# Shaping a minibinder against a DUF2203 family protein

The target, a DUF2203 family protein: MSLFSVPEARDELARLRPVLAEIVVLRADAAELAASLQDGGPPTDLGGLPEFKAAQARLDDLMSSVQATGAELKGFAPLLVDFPAELDGVPVLLCWLEGDEGLTWYHRADLGFAGRRPLP

The starting design, a 93-residue minibinder: LKELVNQFYDAVKEMQRNPSYESAKRVLQLAAEALERIANDPGLEYNEEDVWIIYFMSVYAHTTVVSTTGDLDKIREQEEVLRRIKEAYNQLS

Folding the sequences together gives this model.
């Protein structure tokens, strides 16, 4: 809910890493299950509708837990997580994109992702 | 309903083939229409599998909106559509 400092956001991202990793796994599982449940869809070893329901329920819980930290989940595939912050009095979003090793990017809150810059 | 769900699946295939704001928006529109119709009509027959697939693919469609347009008003509009979809889905699941 409140603003993050850069160290606070980095600590939170570190705590969120297992959550984000599980989202990525479950996203792939859910996509495979969804495809298999459509008429003429490819077979899967993951199971059927019960496994799909379980994956979706777990995904919802995990996405909710990301939001509960005050971080904003802006993208699902790929994952994009923003941490509201302020740099030198300017509102920014510290942003993590799936595949980033750490939290090293930001953009001004009044600009979109296109305004993305490396943190100093 | 069955025809609407078929239109939804066709829209998903089109979005996957040609990802764009317009193709993703159509998926979200059809998802909202389908799930809201099911949620608001207690006697309507529907396939439980479709409810879960429609919701999952609507989340995918929203990420396609975010990745294919820089227009913040368009993104905000489709976030509201996704909120409606999730509300209907929660009533059904």
């Amino acid at each position: 809910m409140s603003l993050f400092s850069v160290p606070e956001a980095r600590d939170e991202l570190a705590r969120l890493r297992p959550v984000l990793a599980e989202i990525v796994v479950l996203r792939a599982d859910a996509a495979e299950l969804a495809a298999s449940l459509q008429d003429g869809g490819p077979p899967t070893d993951l199971g059927g509708l019960p496994e799909f329901k379980a994956a979706q329920a777990r995904l919802d819980d995990l996405m909710s837990s990301v939001q509960a930290t005050g971080a904003e989940l802006k993208g699902f595939a790929p994952l994009l997580v923003d941490f509201p912050a302020e740099l030198d009095g300017v509102p920014v979003l510290l942003c993590w994109l799936e595949g980033d090793e750490g939290l090293t990017w930001y953009h001004r809150a009044d600009l979109g992702f296109a305004g993305r810059r490396p943190l100093p | 309903l069955k025809e609407l769900v078929n239109q939804f699946y066709d829209a998903v295939k089109e979005m996957q083939r040609n990802p764009s704001y317009e193709s993703a928006k159509r998926v979200l529109q059809l998802a909202a229409e389908a799930l809201e119709r099911i949620a608001n009509d207690p006697g309507l027959e529907y396939n439980e599998e479709d409810v879960w697939i429609i919701y999952f693919m609507s989340v995918y469609a929203h990420t396609t909106v975010v990745s294919t347009t820089g227009d913040l008003d368009k993104i905000r509009e489709q976030e509201e559509v996704l909120r409606r979809i999730k509300e209907a889905y929660n009533q059904l699941s």

The site combines target helices, carrying A30, A31, A34, L37, Q38, L49, F52, K53 and Q56, with loops around F76 and F113. The binder meets it mainly through helix 3, where E48 forms a salt bridge and W52, I53, F56 and V59 present a hydrophobic face. Everything said here about binding comes from computed structures and outcomes, with nothing measured.

Each step alters the best design so far, called the reference, and is compared with it.

## Helix 3 and the target's helices

What happens with F56M, in the middle of the binder's hydrophobic face? The change is predicted to weaken binding. F56 lies against the target's A30, A31, A34, F52 and F76, whereas the methionine variant cannot be placed reliably. A flexible chain may be a poor substitute for a flat ring among these alanines and aromatics.

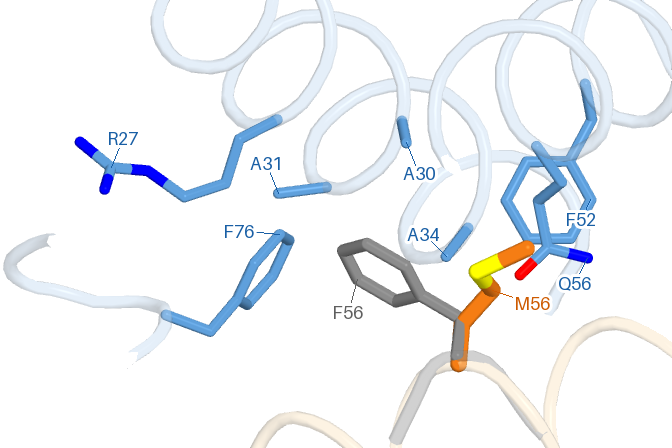
F56M is overlaid on the reference pose near target A30, A31, A34, F52 and F76, with the old side chain gray, the new one orange and target residues blue. These views use one predicted model apiece and draw its polar contacts as dashes; the text goes by what most predictions agree on, which may be fewer bonds.

How do Y9Q, E48I, F56R and V59A fare together? They score below the reference, and the binder's position becomes uncertain. The original residues reach target Q38, K53, the alanine-rich patch and F76, respectively. Losing a salt bridge or putting a charge into that patch could each be costly, but the effects cannot be separated.

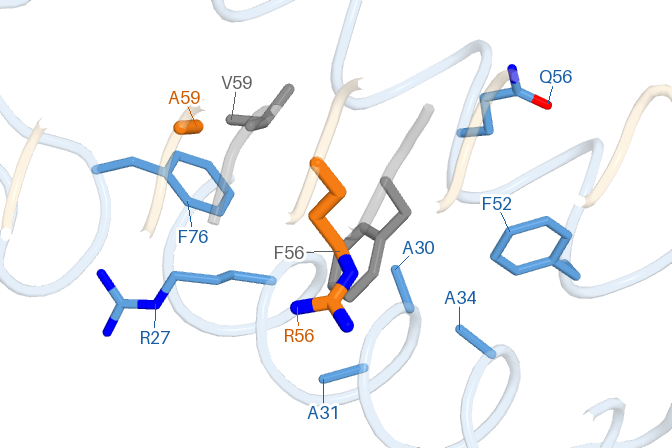
F56R and V59A are shown with target A30, A31, A34, F52 and F76.

Does E49Y suit the binder's position 49? The modelled interaction gets weaker. Glutamate rests against target L49, and although a ring might seem a natural partner for leucine, the variant has no dependable placement. Its bulk may be hard to accommodate. The starting design remains the reference.

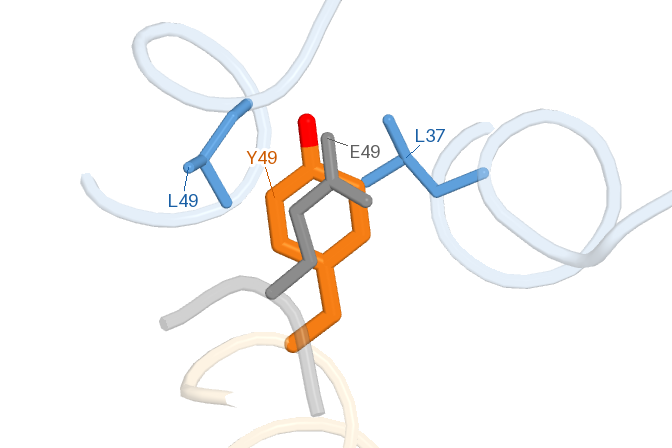
E49Y appears beside target L37 and L49.

## The target's loops and the central patch

What does S67M do, farther along helix 3? It is predicted to strengthen binding and is carried forward. Serine has no lasting contact with the target, while methionine reaches target F113, and binder Y60 also gains a contact with target A77. The longer, nonpolar side chain plausibly extends the hydrophobic interface to a loop that serine cannot reach.

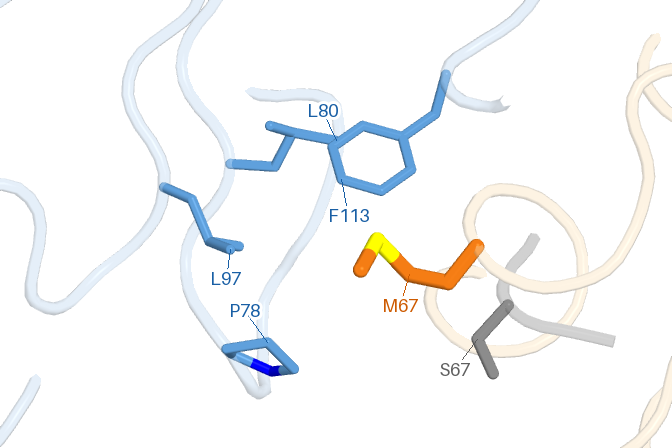
S67M is shown with target P78, L80, L97 and F113.

How does the central patch respond to a larger ring, F56W? Predicted binding is much weaker. Phenylalanine fits among three target alanines, F52 and F76, but no trustworthy arrangement emerges with tryptophan. Taken with methionine, this suggests that the patch selects for shape as well as hydrophobicity.

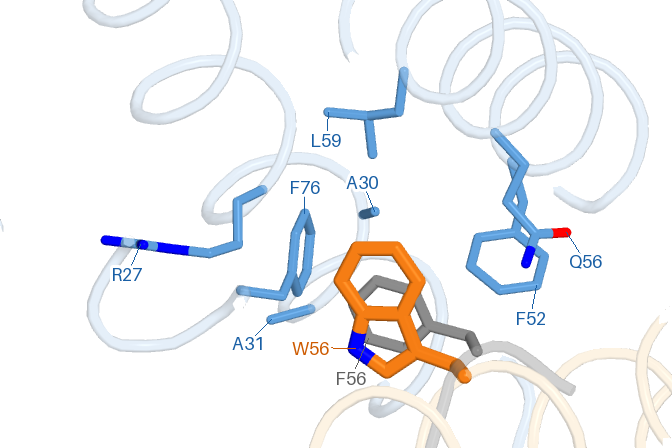
F56W is drawn among target A30, A31, F52 and F76.

And a shorter side chain on helix 4, L72V? Predicted binding is essentially unchanged, so leucine stays. Leucine touches target D110, and valine touches both D110 and L111. An additional contact does not necessarily make a better design.

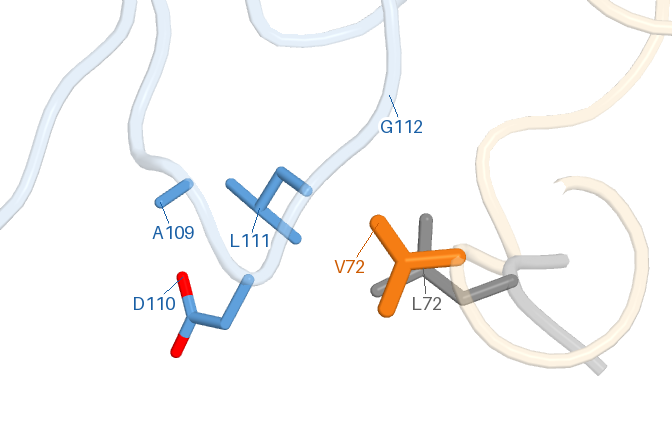
L72V sits by the target loop from A109 to G112.

What follows from Y9L on helix 1? This change is predicted to impair binding. Tyrosine leans on target Q38, which leucine only grazes, perhaps because it lacks the ring's reach and broad face. Binder T63 gains a hydrogen bond to the backbone of target A77, evidently without making up the difference.

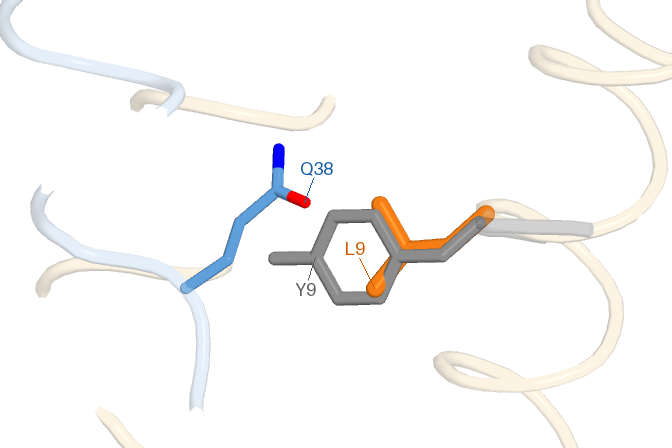
Y9L is shown opposite target Q38.

Where does E49W rank? It scores below the reference. Glutamate's contact with target L49 gives way to a complex too uncertain to interpret. Tyrosine and tryptophan now agree, suggesting that large aromatics fit poorly at this position.

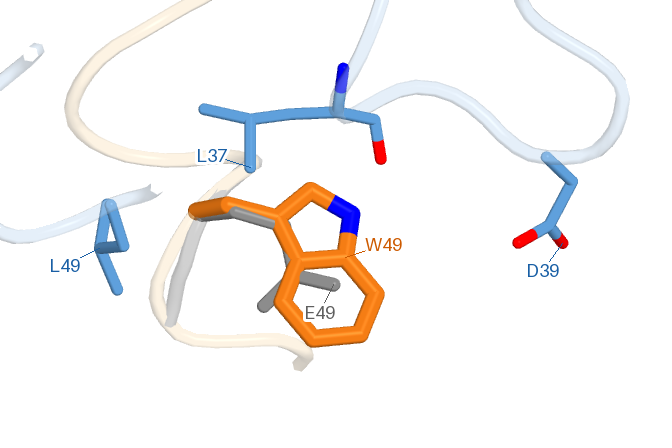
E49W appears with target L37, D39 and L49.

What does one more carbon do in V59L? The modelled interaction gets much stronger, and this variant becomes the reference. Both side chains touch target F76. With leucine, binder Y60 also meets F76 and binder T63 hydrogen-bonds to the backbone of target A77, while binder Y89 loses its hydrogen bond to target Q56. Leucine's extra reach may seat helix 3 more snugly against the F76 loop.

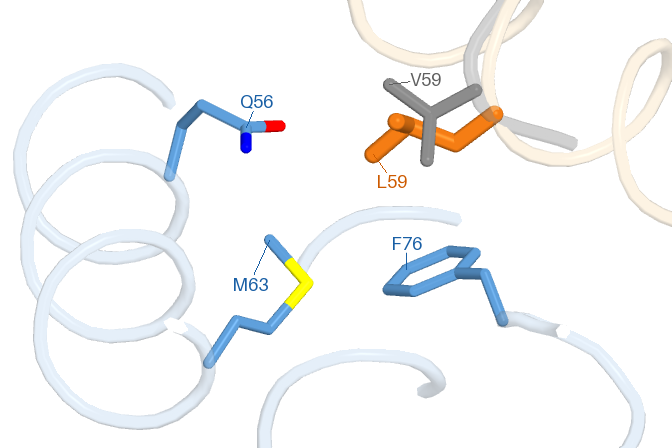
V59L is shown with target Q56, M63 and F76.

## Along helices 3 and 4

What comes of combining E48D, Y55L, Y60L and V66E? The set is predicted to weaken binding greatly. D48 keeps the salt bridge to target K53, but L55 largely withdraws from target Q56, and L60 holds target F76 while losing A77. E66 settles against target K74, where valine only skims K74, L80 and F113, and binder W52 gains a backbone hydrogen bond with target Q56. Losing the two tyrosine rings is a plausible cause, though no change is tested alone.

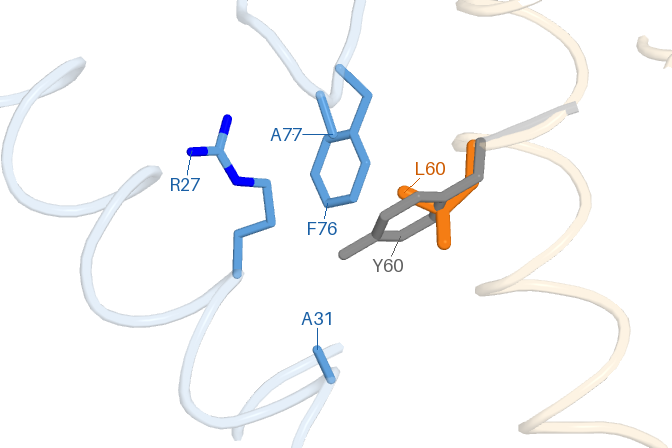
Y60L is drawn near target R27, A31, F76 and A77.

Does exchanging one positive residue for another, R76K, matter on helix 4? The variant scores about level with the reference and is not kept. Neither side chain holds a contact with the target, which fits the lack of effect.

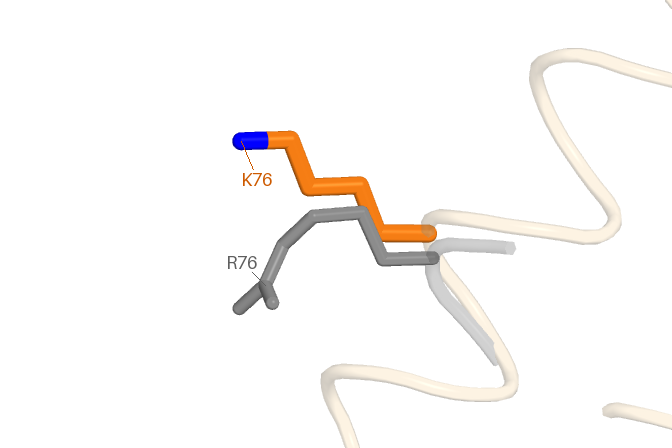
R76K is shown with no target residue close enough to draw.

Suppose helix 3 takes on a charge through I53E: what then? Predicted binding falls sharply. Isoleucine nestles against target A34, L37 and F52, and glutamate trades those contacts for a hydrogen bond to target Q38. Binder M67 also picks up target P78. These gains probably cannot repay the loss of hydrophobic contact and the cost of drawing a carboxylate out of water.

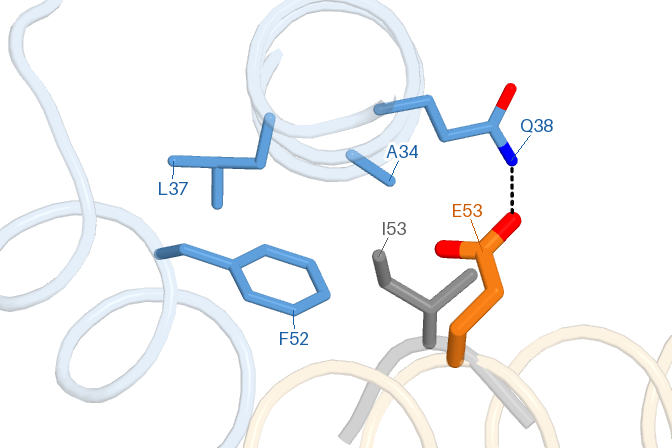
I53E appears among target A34, L37, Q38 and F52.

How does the binder fare with E49Q, F56R, L72F and E79L? It scores far below the reference and cannot be positioned with any certainty. In the reference, E49 touches target L49, F56 fills the central patch, L72 meets target D110 and L111, and E79 brushes target K74. F56R is the natural suspect, given the single changes at that position, but the others may contribute.

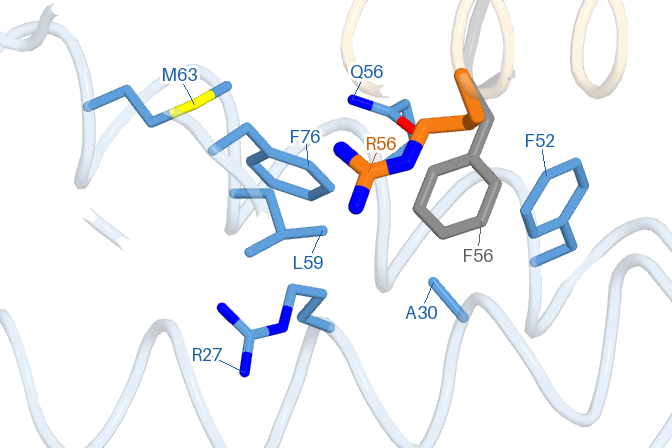
F56R is overlaid on the reference pose near target R27, A30, F52 and F76.

What if the charge at position 48 is reversed with E48R? The reversal is predicted to impair binding. Glutamate lies against target L49 and pairs with target K53, whereas arginine keeps neither contact. A positive side chain cannot form that salt bridge and may be repelled by the lysine.

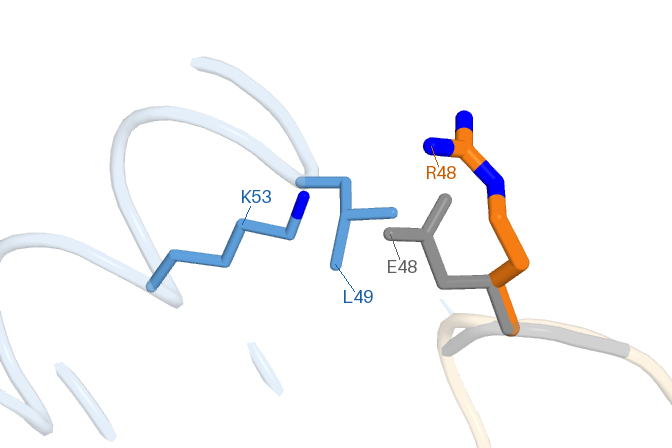
E48R is shown beside target L49 and K53.

## The edges of the interface

How does a polar side chain do on helix 4, with L72Q? The modelled interaction holds about steady. Glutamine keeps leucine's contact with target D110 and gives up L111, so that nonpolar contact seems to contribute little.

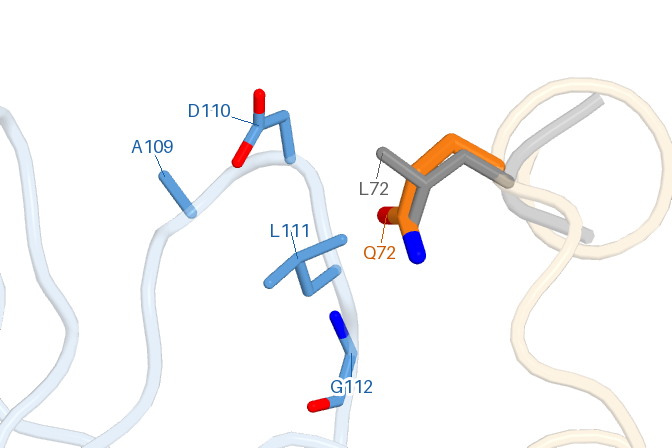
L72Q is drawn with target A109, D110, L111 and G112.

Would a full positive charge, L72K, be any different? Again predicted binding hardly moves, and the reference keeps leucine. Lysine loses target L111 and only brushes D110, with no salt bridge despite the opposite charges. Together with valine and glutamine, this points to a tolerant position.

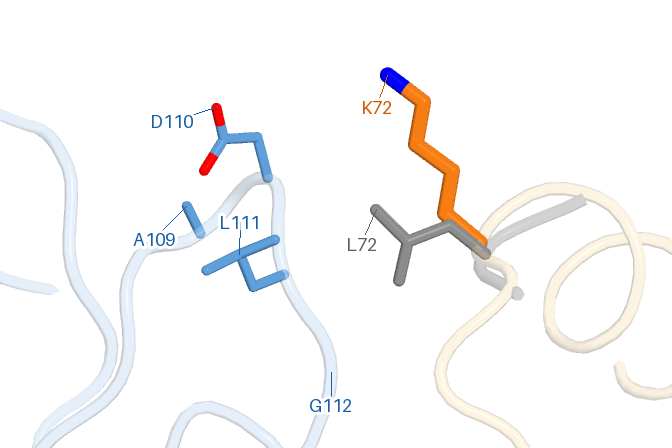
L72K appears alongside target D110 and L111.

What is the joint effect of S20T, E49A, M57Q and Y89F? They are predicted to improve binding, and all four enter the reference. Binder positions 20 and 57 have no stable target contact before or after. A49 still touches target L49, and F89 retains a glancing contact with target D60 while leaving Q56. Binder Y55 gains a contact with D60. That contact or the smaller residue at 49 might help, but no single change can take the credit.

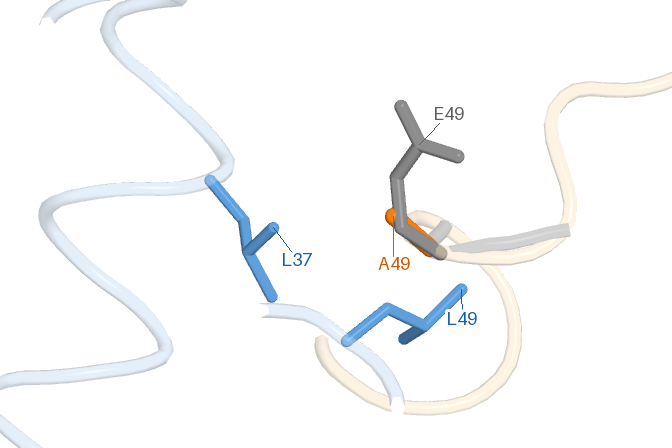
E49A is shown with target L37 and L49.

And Y9F, M67S, L72I and K86G together? The modelled interaction gets weaker. F9 still meets target Q38, I72 keeps target D110 but loses L111, and position 86 has no lasting contact either way. S67 gives up methionine's contacts with target P78 and F113, a likely cause given the earlier S67M step, although glycine could also loosen helix 4. A new backbone hydrogen bond from binder G70 to target G112 and a salt bridge from binder E79 to target K74 do not compensate.

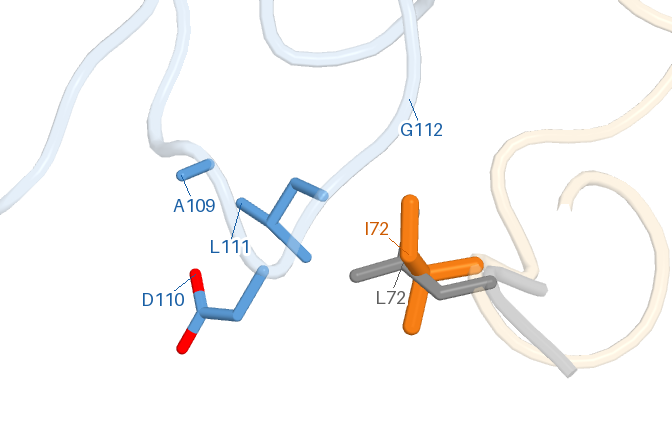
L72I sits next to target A109, D110, L111 and G112.

Does ring size matter in the binder's W52Y? Predicted binding is about the same, so tryptophan stays. Tyrosine reaches the same target residues, F52, K53 and Q56, although binder E48 loses its close packing against K53. Either ring appears to cover this surface adequately.

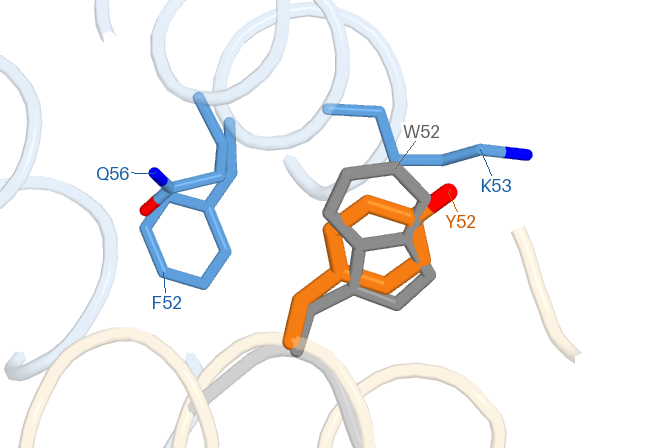
W52Y is drawn with target F52, K53 and Q56.

## The whole interface

The best design in the series carries S20T, E49A, M57Q, V59L, S67M and Y89F. It scores far above the starting design, and its interface is predicted with confidence.

Its sequence: LKELVNQFYDAVKEMQRNPTYESAKRVLQLAAEALERIANDPGLEYNEADVWIIYFQSLYAHTTVVMTTGDLDKIREQEEVLRRIKEAFNQLS

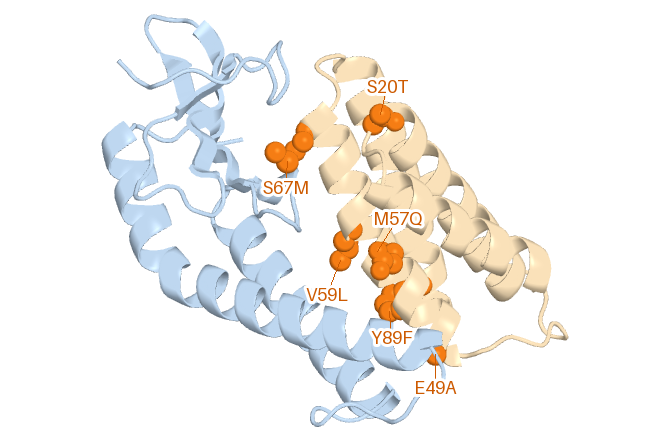
The final complex shows the target in pale blue and the binder in pale orange, with side chains that differ from the start as orange spheres.

What, then, does this target want from a binder? The predictions favor a closely fitted hydrophobic face on helix 3: phenylalanine at 56 for the target's alanines, F52 and F76; isoleucine at 53 for A34, L37 and F52; leucine at 59 for F76; and methionine at 67 for P78 and F113.

Around that face, they favor an acidic residue at 48 opposite target K53 and tyrosine over leucine at 9, while either tryptophan or tyrosine serves at 52. The best model also has hydrogen bonds from binder Y55 to target D60 and from binder T63 to the F76 loop backbone, with binder Y60 against that loop, though none of these residues is tested alone. Binder position 72 accepts varied side chains, and 76 takes either arginine or lysine.

The predictions argue against replacing the binder's F56, introducing a negative charge at 53 or a positive one at 48, putting a large aromatic at 49, or shortening 59 to valine and 67 to serine.